An antibody against archaeal translation initiation factor 5A

How do you hold on to a protein surface where grease and charge sit side by side? Our site on archaeal translation initiation factor 5A is a patch of strands and loops in which methionines, a tyrosine and a leucine lie among polar and charged side chains. A binder has to cover the first group without stranding the second away from water. Every structure and outcome here is computed, not measured.

Here is the target: MSQEQVEAKHFKKGSYIMIDEVPCRVVDNAKSAPGKHGHLKCKIEAIGIIDNKKRMIMKPGPAKIPSPIVDKRVGQVVSISGDTAQLMDMTTYELFETQIPDEFKSAVQEGKEVDYWVIATVKAIMGVR

And here is the starting antibody Fv: VH: QVQLKESGPGLVQPSQTLSLTCTVSGFSLPVYVDNWVRQATGRGLEWMGGVNVTGTTHYNSALKSRLTITRDTSKSQVFLKMHSLQSEDTATYYCARPEVREGVPGQGMSAWGQGTTVTVSS VL: DIQMTQSPASLSASLGETVTIECRASEDIDRALAWYQQKPGKSPQLLIYNADTLETGVPSRFSGSGSGTQYSLKINSLQSEDVASYFCQHNDARMATFGGGTKLELK

This is the structural model for those sequences.
């Protein structure tokens, strides 16, 4: 698992950010003038990559925040049990289970290849090929 | 320790169909891909094709038109069927599979059968 | 299909020499590359996987390197038991293409 510390002022739309231990994609970073004695303030809005929930934090511009490394991979669906798929990584052969997002439930079938991401120890289906 | 053993006829006539069986035994983690590889005497290794745990097959494009690989998971067997044999199909035929390792690309085929020699008499 | 081009096809070297075998892929294979040793009458034996990782039990005089489309196998301090044929291979869950092989002999 790889993460790097990034100053709040350096996050841009499309950057990856950890908020409350959840990997998110930044959708906005509004910077406001400091008060009489403070640093530039950053209002960062982001959407959870896996849960699609909106999050917002306020941080001073120099504050360091973890930014996860996103590793994009391809897997093949080996089996399906309820809302869970077992995948095999098409490069490494690693077998693992992950949840099938509702938007992909009709498309995820045994034998299909899927795009999945490895983010902050979580493996998540992001597309069906 | 996983063990692979190839079996089939040693001598086949031209234009006939080759049928080979690879029998897998011993303890192993889930099978990812079982492969067939052949080698003519004094020549290099030629990957023929493979079948994975879902039954999905991939073939060497040069052989695809006459090659079928199948699997029977209940018997831990993988099969090779190749039509229209010619003398240049004379070779030792191996089955081989990768070992399960933590996620790195290019795992390699760590387990090989001893091979079975097939002669196509002209 | 990905094509693997291996060179040289044959190689003669003396005991104690360092030899290098090259392997080129027709496209970027992102280190999905293995090396094998095969002695006469025997099945191939895996030497190196993931371009540079030694298989268990392989002597440290063997090393692999490379990235993208260019890869090498190096044998330092050649021993008599290293007389064999050597093959590179790209493999993943879809394919397992071998290079043409290198026959290594002692002078």
């Amino acid at each position: 698992m790889s993460q790097e510390q990034v100053e709040a002022k350096h996050f841009k739309k499309g950057s990856y950010i950890m908020i409350d231990e959840v990997p998110c994609r930044v959708v906005d970073n509004a910077k406001s003038a400091p008060g009489k004695h403070g640093h530039l303030k950053c209002k960062i809005e982001a959407i959870g990559i896996i849960d699609n929930k909106k999050r917002m934090i306020m941080k001073p511009g120099p504050a360091k925040i973890p930014s996860p490394i996103v590793d994009k991979r391809v897997g093949q669906v080996v089996s399906i049990s309820g809302d869970t798929a077992q995948l095999m990584d098409m490069t490494t052969y690693e077998l693992f289970e992950t949840q099938i997002p509702d938007e992909f439930k009709s498309a995820v079938q045994e034998g299909k290849e899927v795009d999945y991401w490895v983010i902050a120890t979580v493996k998540a289906i992001m597309g069906v090929r | 320790q996983v063990q692979l053993k190839e079996s089939g006829p040693g001598l086949v006539q031209p234009s006939q169909t080759l049928s080979l069986t690879c029998t897998v035994s011993g303890f192993s983690l889930p099978v990812y891909v079982d492969n067939w590889v052949r080698q003519a005497t004094g020549r290099g290794l030629e990957w023929m094709g493979g079948v994975n745990v879902t039954g999905t097959t991939h073939y060497n494009s040069a052989l695809k038109s006459r090659l079928t690989i199948t699997r029977d998971t209940s018997k831990s067997q993988v099969f090779l069927k190749m039509h229209s044999l010619q003398s240049e199909d004379t070779a030792t035929y191996y089955c081989a599979r990768p070992e399960v390792r933590e996620g790195v690309p290019g795992q390699g085929m760590s387990a090989w059968g001893q091979g079975t020699t097939v002669t196509v008499s002209s | 299909d990905i094509q693997m081009t291996q060179s040289p096809a044959s190689l003669s070297a003396s005991l104690g020499e360092t030899v290098t075998i090259e392997c080129r892929a027709s496209e970027d294979i992102d280190r999905a590359l293995a090396w094998y040793q095969q002695k006469p009458g025997k099945s191939p034996q895996l030497l190196i996987y993931n371009a540079d990782t030694l298989e268990t039990g392989v002597p440290s005089r063997f090393s692999g390197s490379g990235s993208g489309t260019q890869y090498s196998l190096k044998i330092n301090s050649l021993q008599s038991e290293d007389v064999a044929s050597y093959f590179c291979q790209h493999n993943d869950a879809r394919m397992a293409t071998f290079g043409g092989g290198t026959k290594l002999e002692l002078k």

Residues are numbered sequentially along each chain, not by an antibody scheme. At the outset, heavy Y32, V33, P98 and Q107 gather around target Y93, and heavy N52 and T56 hydrogen-bond to target Q76, while light CDR3 meets target M90. Each step makes one or more swaps in the parent sequence, meaning the best design so far.

We begin with light A93N. Swapped into the parent sequence, it is predicted to impair binding severely. The alanine nestles against target M90 and Y93 and makes a backbone hydrogen bond with M90. The variant has no reliable pose, so I can only infer that a larger, polar side chain fits this greasy spot badly.

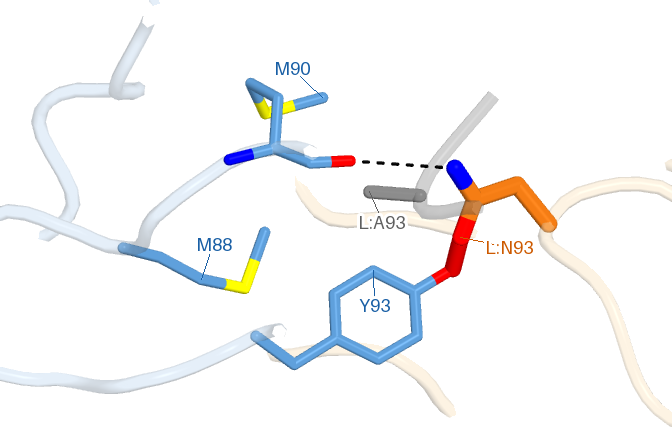
Light A93N beside target M88, M90 and Y93, with the old side chain gray, the new one orange and target residues blue. The close-ups each come from a single predicted structure, whose polar contacts are dashed; the text goes by what most predictions agree on, which may be fewer bonds.

Now light A93G. My read of the prediction is a loss in affinity, again without a trustworthy pose. Glycine removes the methyl that touches target M90 and Y93, and it loosens the backbone. Together, these steps suggest that the position suits something small but not empty.

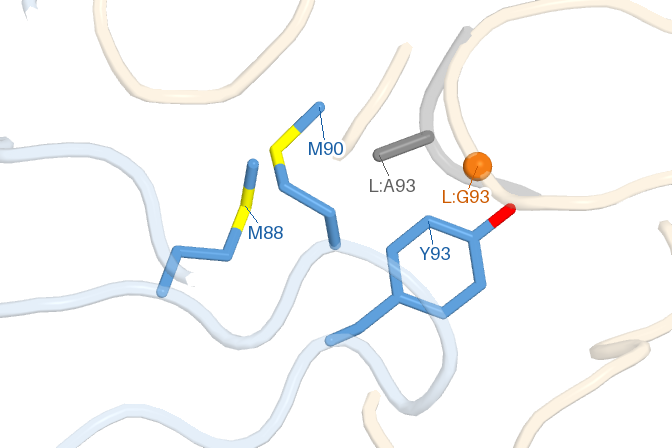
Light A93G, laid onto the parent's pose, with target M88, M90 and Y93.

Next is heavy G103L, whose computed effect on binding is negative. This CDR3 glycine only grazes target E94, and the variant cannot be placed with confidence. So faint a contact explains little; perhaps the loop needs a shape that glycine adopts more easily.

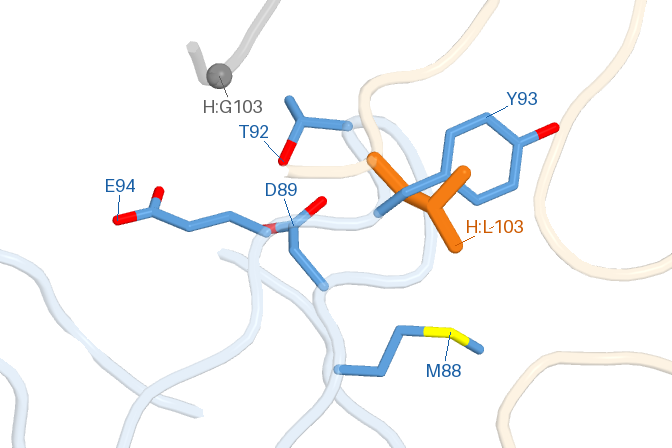
Heavy G103L, laid onto the parent's pose, with target M88, T92, Y93 and E94.

Then comes light R94S. All told, this variant is predicted to bind far more weakly. The arginine lies along target M90 and forms a salt bridge with target E113, despite the nearby positive charge of target R129. No dependable pose emerges, but serine has neither the reach nor the charge for that job.

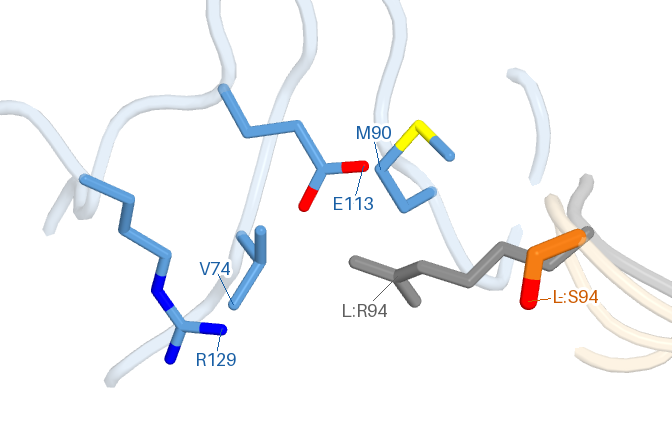
Light R94S, laid onto the parent's pose, with target V74, M90, E113 and R129.

Now we combine heavy Y32D, light A93I and light R94H. Together they are expected to impair binding badly, and the pose is uncertain. A charge replaces the ring that covers target M88, Y93 and L95, the small alanine grows, and the arginine that reaches target E113 is gone. Any of these could hurt, and we cannot divide the blame.

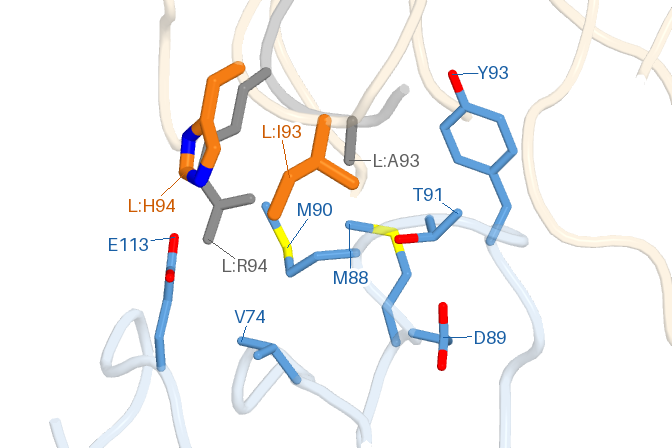
Light A93I and R94H, laid onto the parent's pose, with target residues including M90, Y93 and E113.

The next step joins heavy H58F, heavy P98V and light N91P. Here I read a large predicted gain in affinity. Heavy F58 rests on target M90, where histidine made no lasting contact. Heavy V98 keeps proline's contact with target Y93, and light P91 hydrogen-bonds to that tyrosine through its backbone, where asparagine only brushed it. Heavy V33 and V100 also gain contact with target M88, and heavy T54 bonds to target Q76, although heavy Q107's packing and light D92's backbone bond to target Y93 are lost. Better cover for the methionines is a plausible reason, but the credit belongs to the set. All three swaps enter the parent sequence.

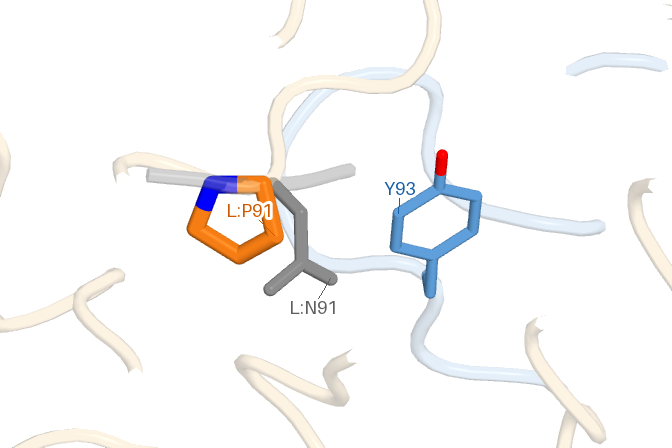
Light N91P beside target Y93, with the old binder laid onto the new pose.

On this background we try light R94G, and the modelled effect on binding is negative. In this parent the arginine lies against target M90 without a steady salt bridge. Glycine gives up that contact, and the hydrogen bonds from light P91 and heavy Q107 to target Y93 also disappear, hinting that the arginine helps seat its neighbours.

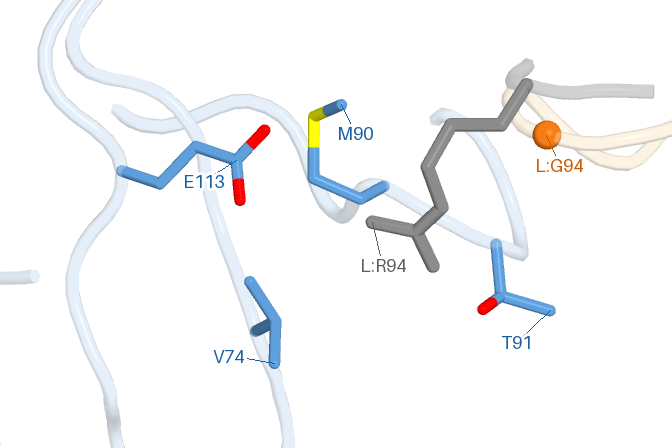
Light R94G with target V74, M90, T91 and E113.

What about heavy V98I? The variant is predicted to bind no differently. Both side chains touch target Y93, so there seems to be room for the extra carbon but no reward. Nearby, light A93 gains a backbone bond to that tyrosine, while heavy Q107 loses its bond and light R94 leaves target M90. We keep valine.

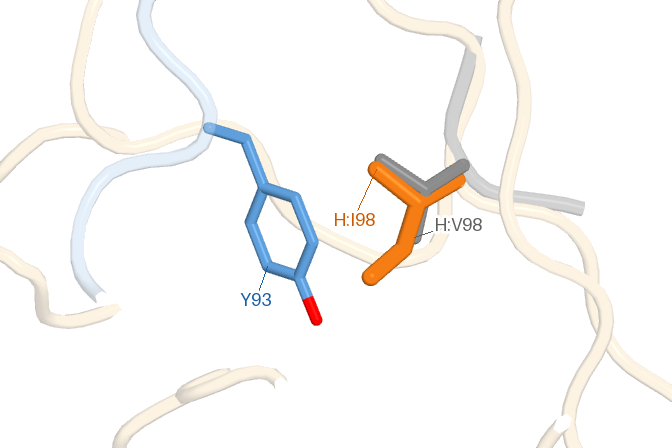
Heavy V98I beside target Y93.

Light D52N, placed in the parent sequence, does not alter predicted binding. Neither residue at this CDR2 position makes lasting contact with the target, so the charge presumably matters little. The aspartate stays.

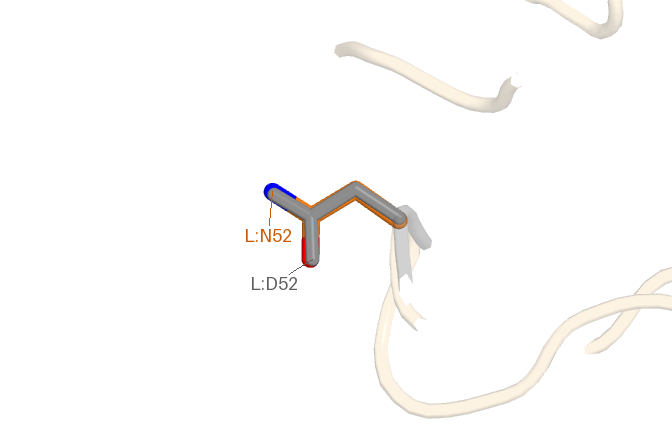
Light D52N, with no target residue close enough to be drawn.

Now take heavy F58H, light D52N and light P91R together. My read is probably no real difference in predicted affinity. Histidine all but loses the contact with target M90, and light N52 remains out of reach. Light R91, however, both lies against target Y93 and hydrogen-bonds to it, while light D92 gains contacts with target T91 and Y93. Heavy V33 lets go of target M88, and heavy Q107 of target Y93. Gains may offset losses, and the parent sequence stands.

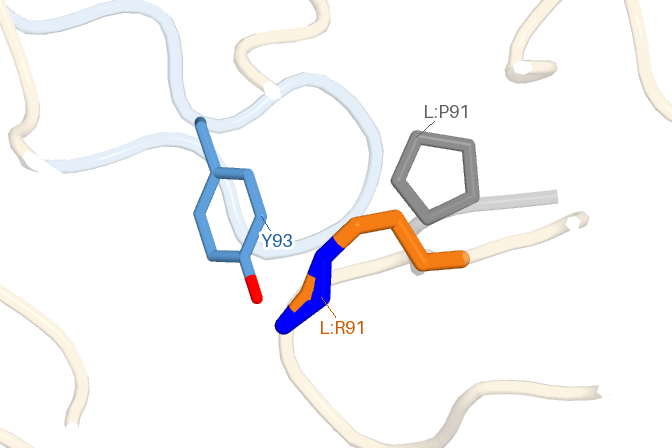
Light P91R beside target Y93.

We turn to light R94L. Its computed effect on binding is negative. Leucine still touches target M90, yet the bonds from light P91 and heavy Q107 to target Y93 vanish, just as with glycine. So covering the methionine is apparently not enough. Arginine's length and charged tip may matter too, with target T91 and E113 nearby.

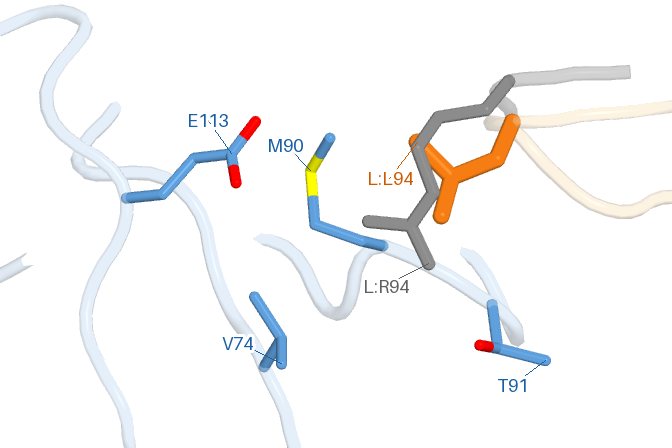
Light R94L with target V74, M90, T91 and E113.

Next, heavy V100P. This variant is predicted to bind more strongly. Proline touches the same target residues as valine, M88, Y93 and L95, so look further along the loop. Heavy R101 now makes a backbone-to-backbone hydrogen bond with target L95, and heavy E102 leans on that leucine and bonds to target Q86, though heavy Q107 loses its bond to target Y93. I infer that the proline ring holds the loop in a shape suited to the target strand. It joins the parent sequence.

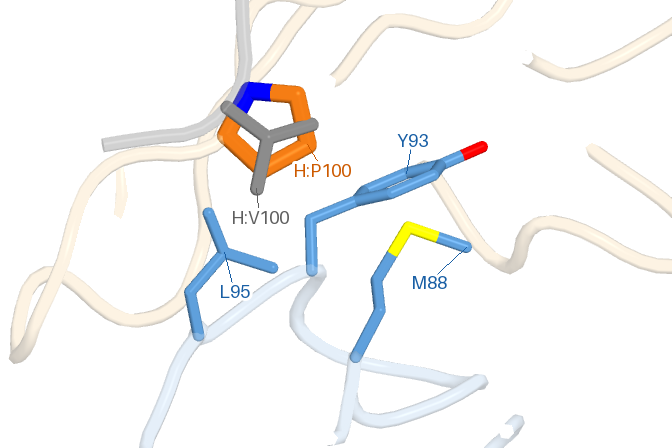
Heavy V100P with target M88, Y93 and L95.

Swapping in heavy P105L leaves modelled binding essentially unchanged. Either residue rests against target E94, a charged partner with little to offer a larger hydrophobic group. The backbone bond from heavy R101 to target L95 drops out at no evident cost, so that bond alone probably does not explain the previous step. We keep proline.

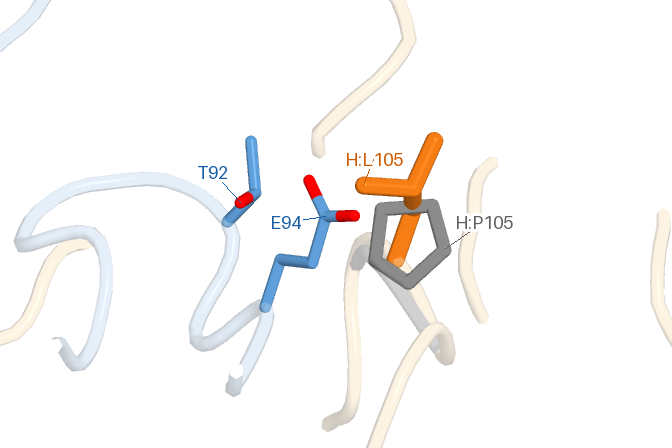
Heavy P105L with target T92 and E94.

For heavy E102I, I read no real change in expected affinity. Glutamate bonds to target Q86 and touches target L95, but it also sits near the like charge of target E97. Isoleucine sheds the bond and the repulsion and only skims L95, so the effects may cancel. Glutamate remains.

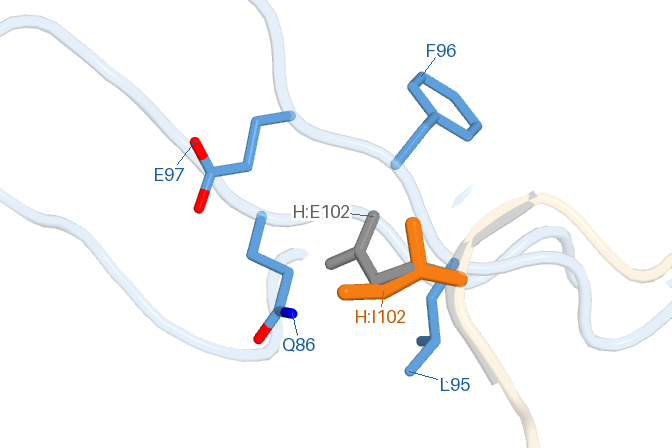
Heavy E102I with target Q86, L95, F96 and E97.

The predicted effect of heavy V104L is neutral. Valine just brushes target T92, Y93 and E94, and leucine brushes only E94. Heavy Q107 regains contact with target Y93, while heavy E102 moves away from target Q86 and E97. This side chain looks peripheral, and we leave it as valine.

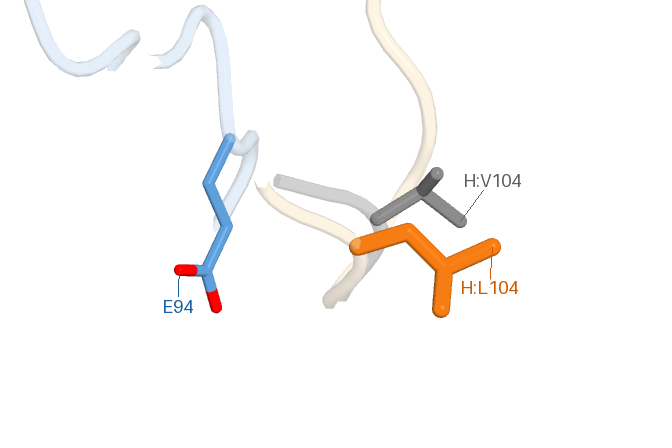
Heavy V104L beside target E94.

Now heavy G103L, light P91H and light D92S go in together. The variant is predicted to bind far more weakly. In this parent, the glycine makes a backbone bond with target L95; leucine loses it and leans on target E94. Histidine touches and hydrogen-bonds to target Y93, but serine forfeits aspartate's bond to target T91. The whole pose shifts: heavy V31 moves onto target M88 and Y93, while heavy V33, T54 and F58 leave target M88, G111 and M90, respectively. The leucine is a suspect, since it was unfavorable alone, but this step cannot isolate it.

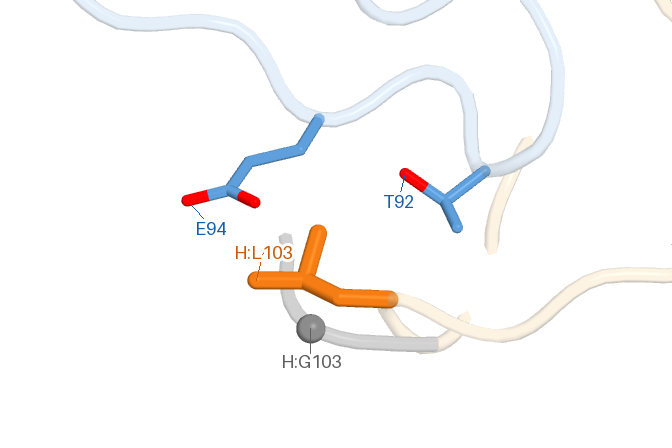
Heavy G103L with target T92 and E94, the old binder laid onto the new pose.

Consider heavy N52I. Swapped into the parent sequence, it boosts predicted binding. Asparagine hydrogen-bonds to target Q76; isoleucine gives that up and instead fits against target Q76, M88 and M90. Heavy T54 and light D92 also settle against target Q76 and T91, respectively. The trade probably pays because heavy T54 and T56 still satisfy the glutamine, leaving this position free to cover the methionines. We carry it forward.

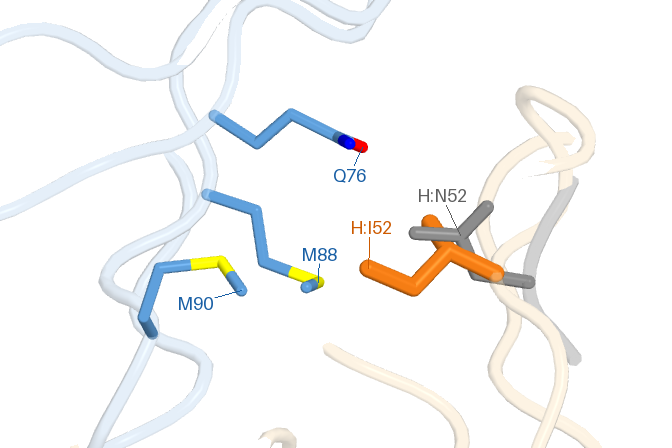
Heavy N52I with target Q76, M88 and M90.

That gives us the best design overall, with heavy N52I, H58F, P98V and V100P and light N91P. Its modelled interface is confident, and it is predicted to bind far better than the start.

Here is its sequence: VH: QVQLKESGPGLVQPSQTLSLTCTVSGFSLPVYVDNWVRQATGRGLEWMGGVIVTGTTFYNSALKSRLTITRDTSKSQVFLKMHSLQSEDTATYYCARVEPREGVPGQGMSAWGQGTTVTVSS VL: DIQMTQSPASLSASLGETVTIECRASEDIDRALAWYQQKPGKSPQLLIYNADTLETGVPSRFSGSGSGTQYSLKINSLQSEDVASYFCQHPDARMATFGGGTKLELK

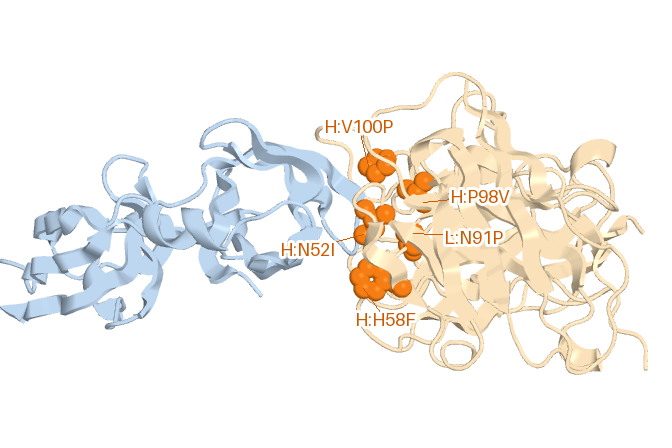
The final complex, target pale blue and binder pale orange, with side chains that differ from the start as orange spheres.

So what does this target want? The predictions favor nonpolar cover over target M88, M90, Y93 and L95. Isoleucine at heavy 52 and proline at heavy 100 have the clearest support, each having helped alone. Phenylalanine at heavy 58, valine at heavy 98 and proline at light 91 are supported as a group, and isoleucine serves equally well at heavy 98.

Around that core, the modelled interface relies on polar partners: heavy T54 and T56 for target Q76, light D92 and R94 for target T91, and the heavy CDR3 backbone for target T92 and L95. The swaps tried at heavy 102, 104 and 105 and light 52 make little difference. The predictions favor keeping alanine at light 93, arginine at light 94 and glycine at heavy 103, so avoid resizing that alanine, trading the arginine for something shorter or merely greasy, or putting bulk in place of the glycine.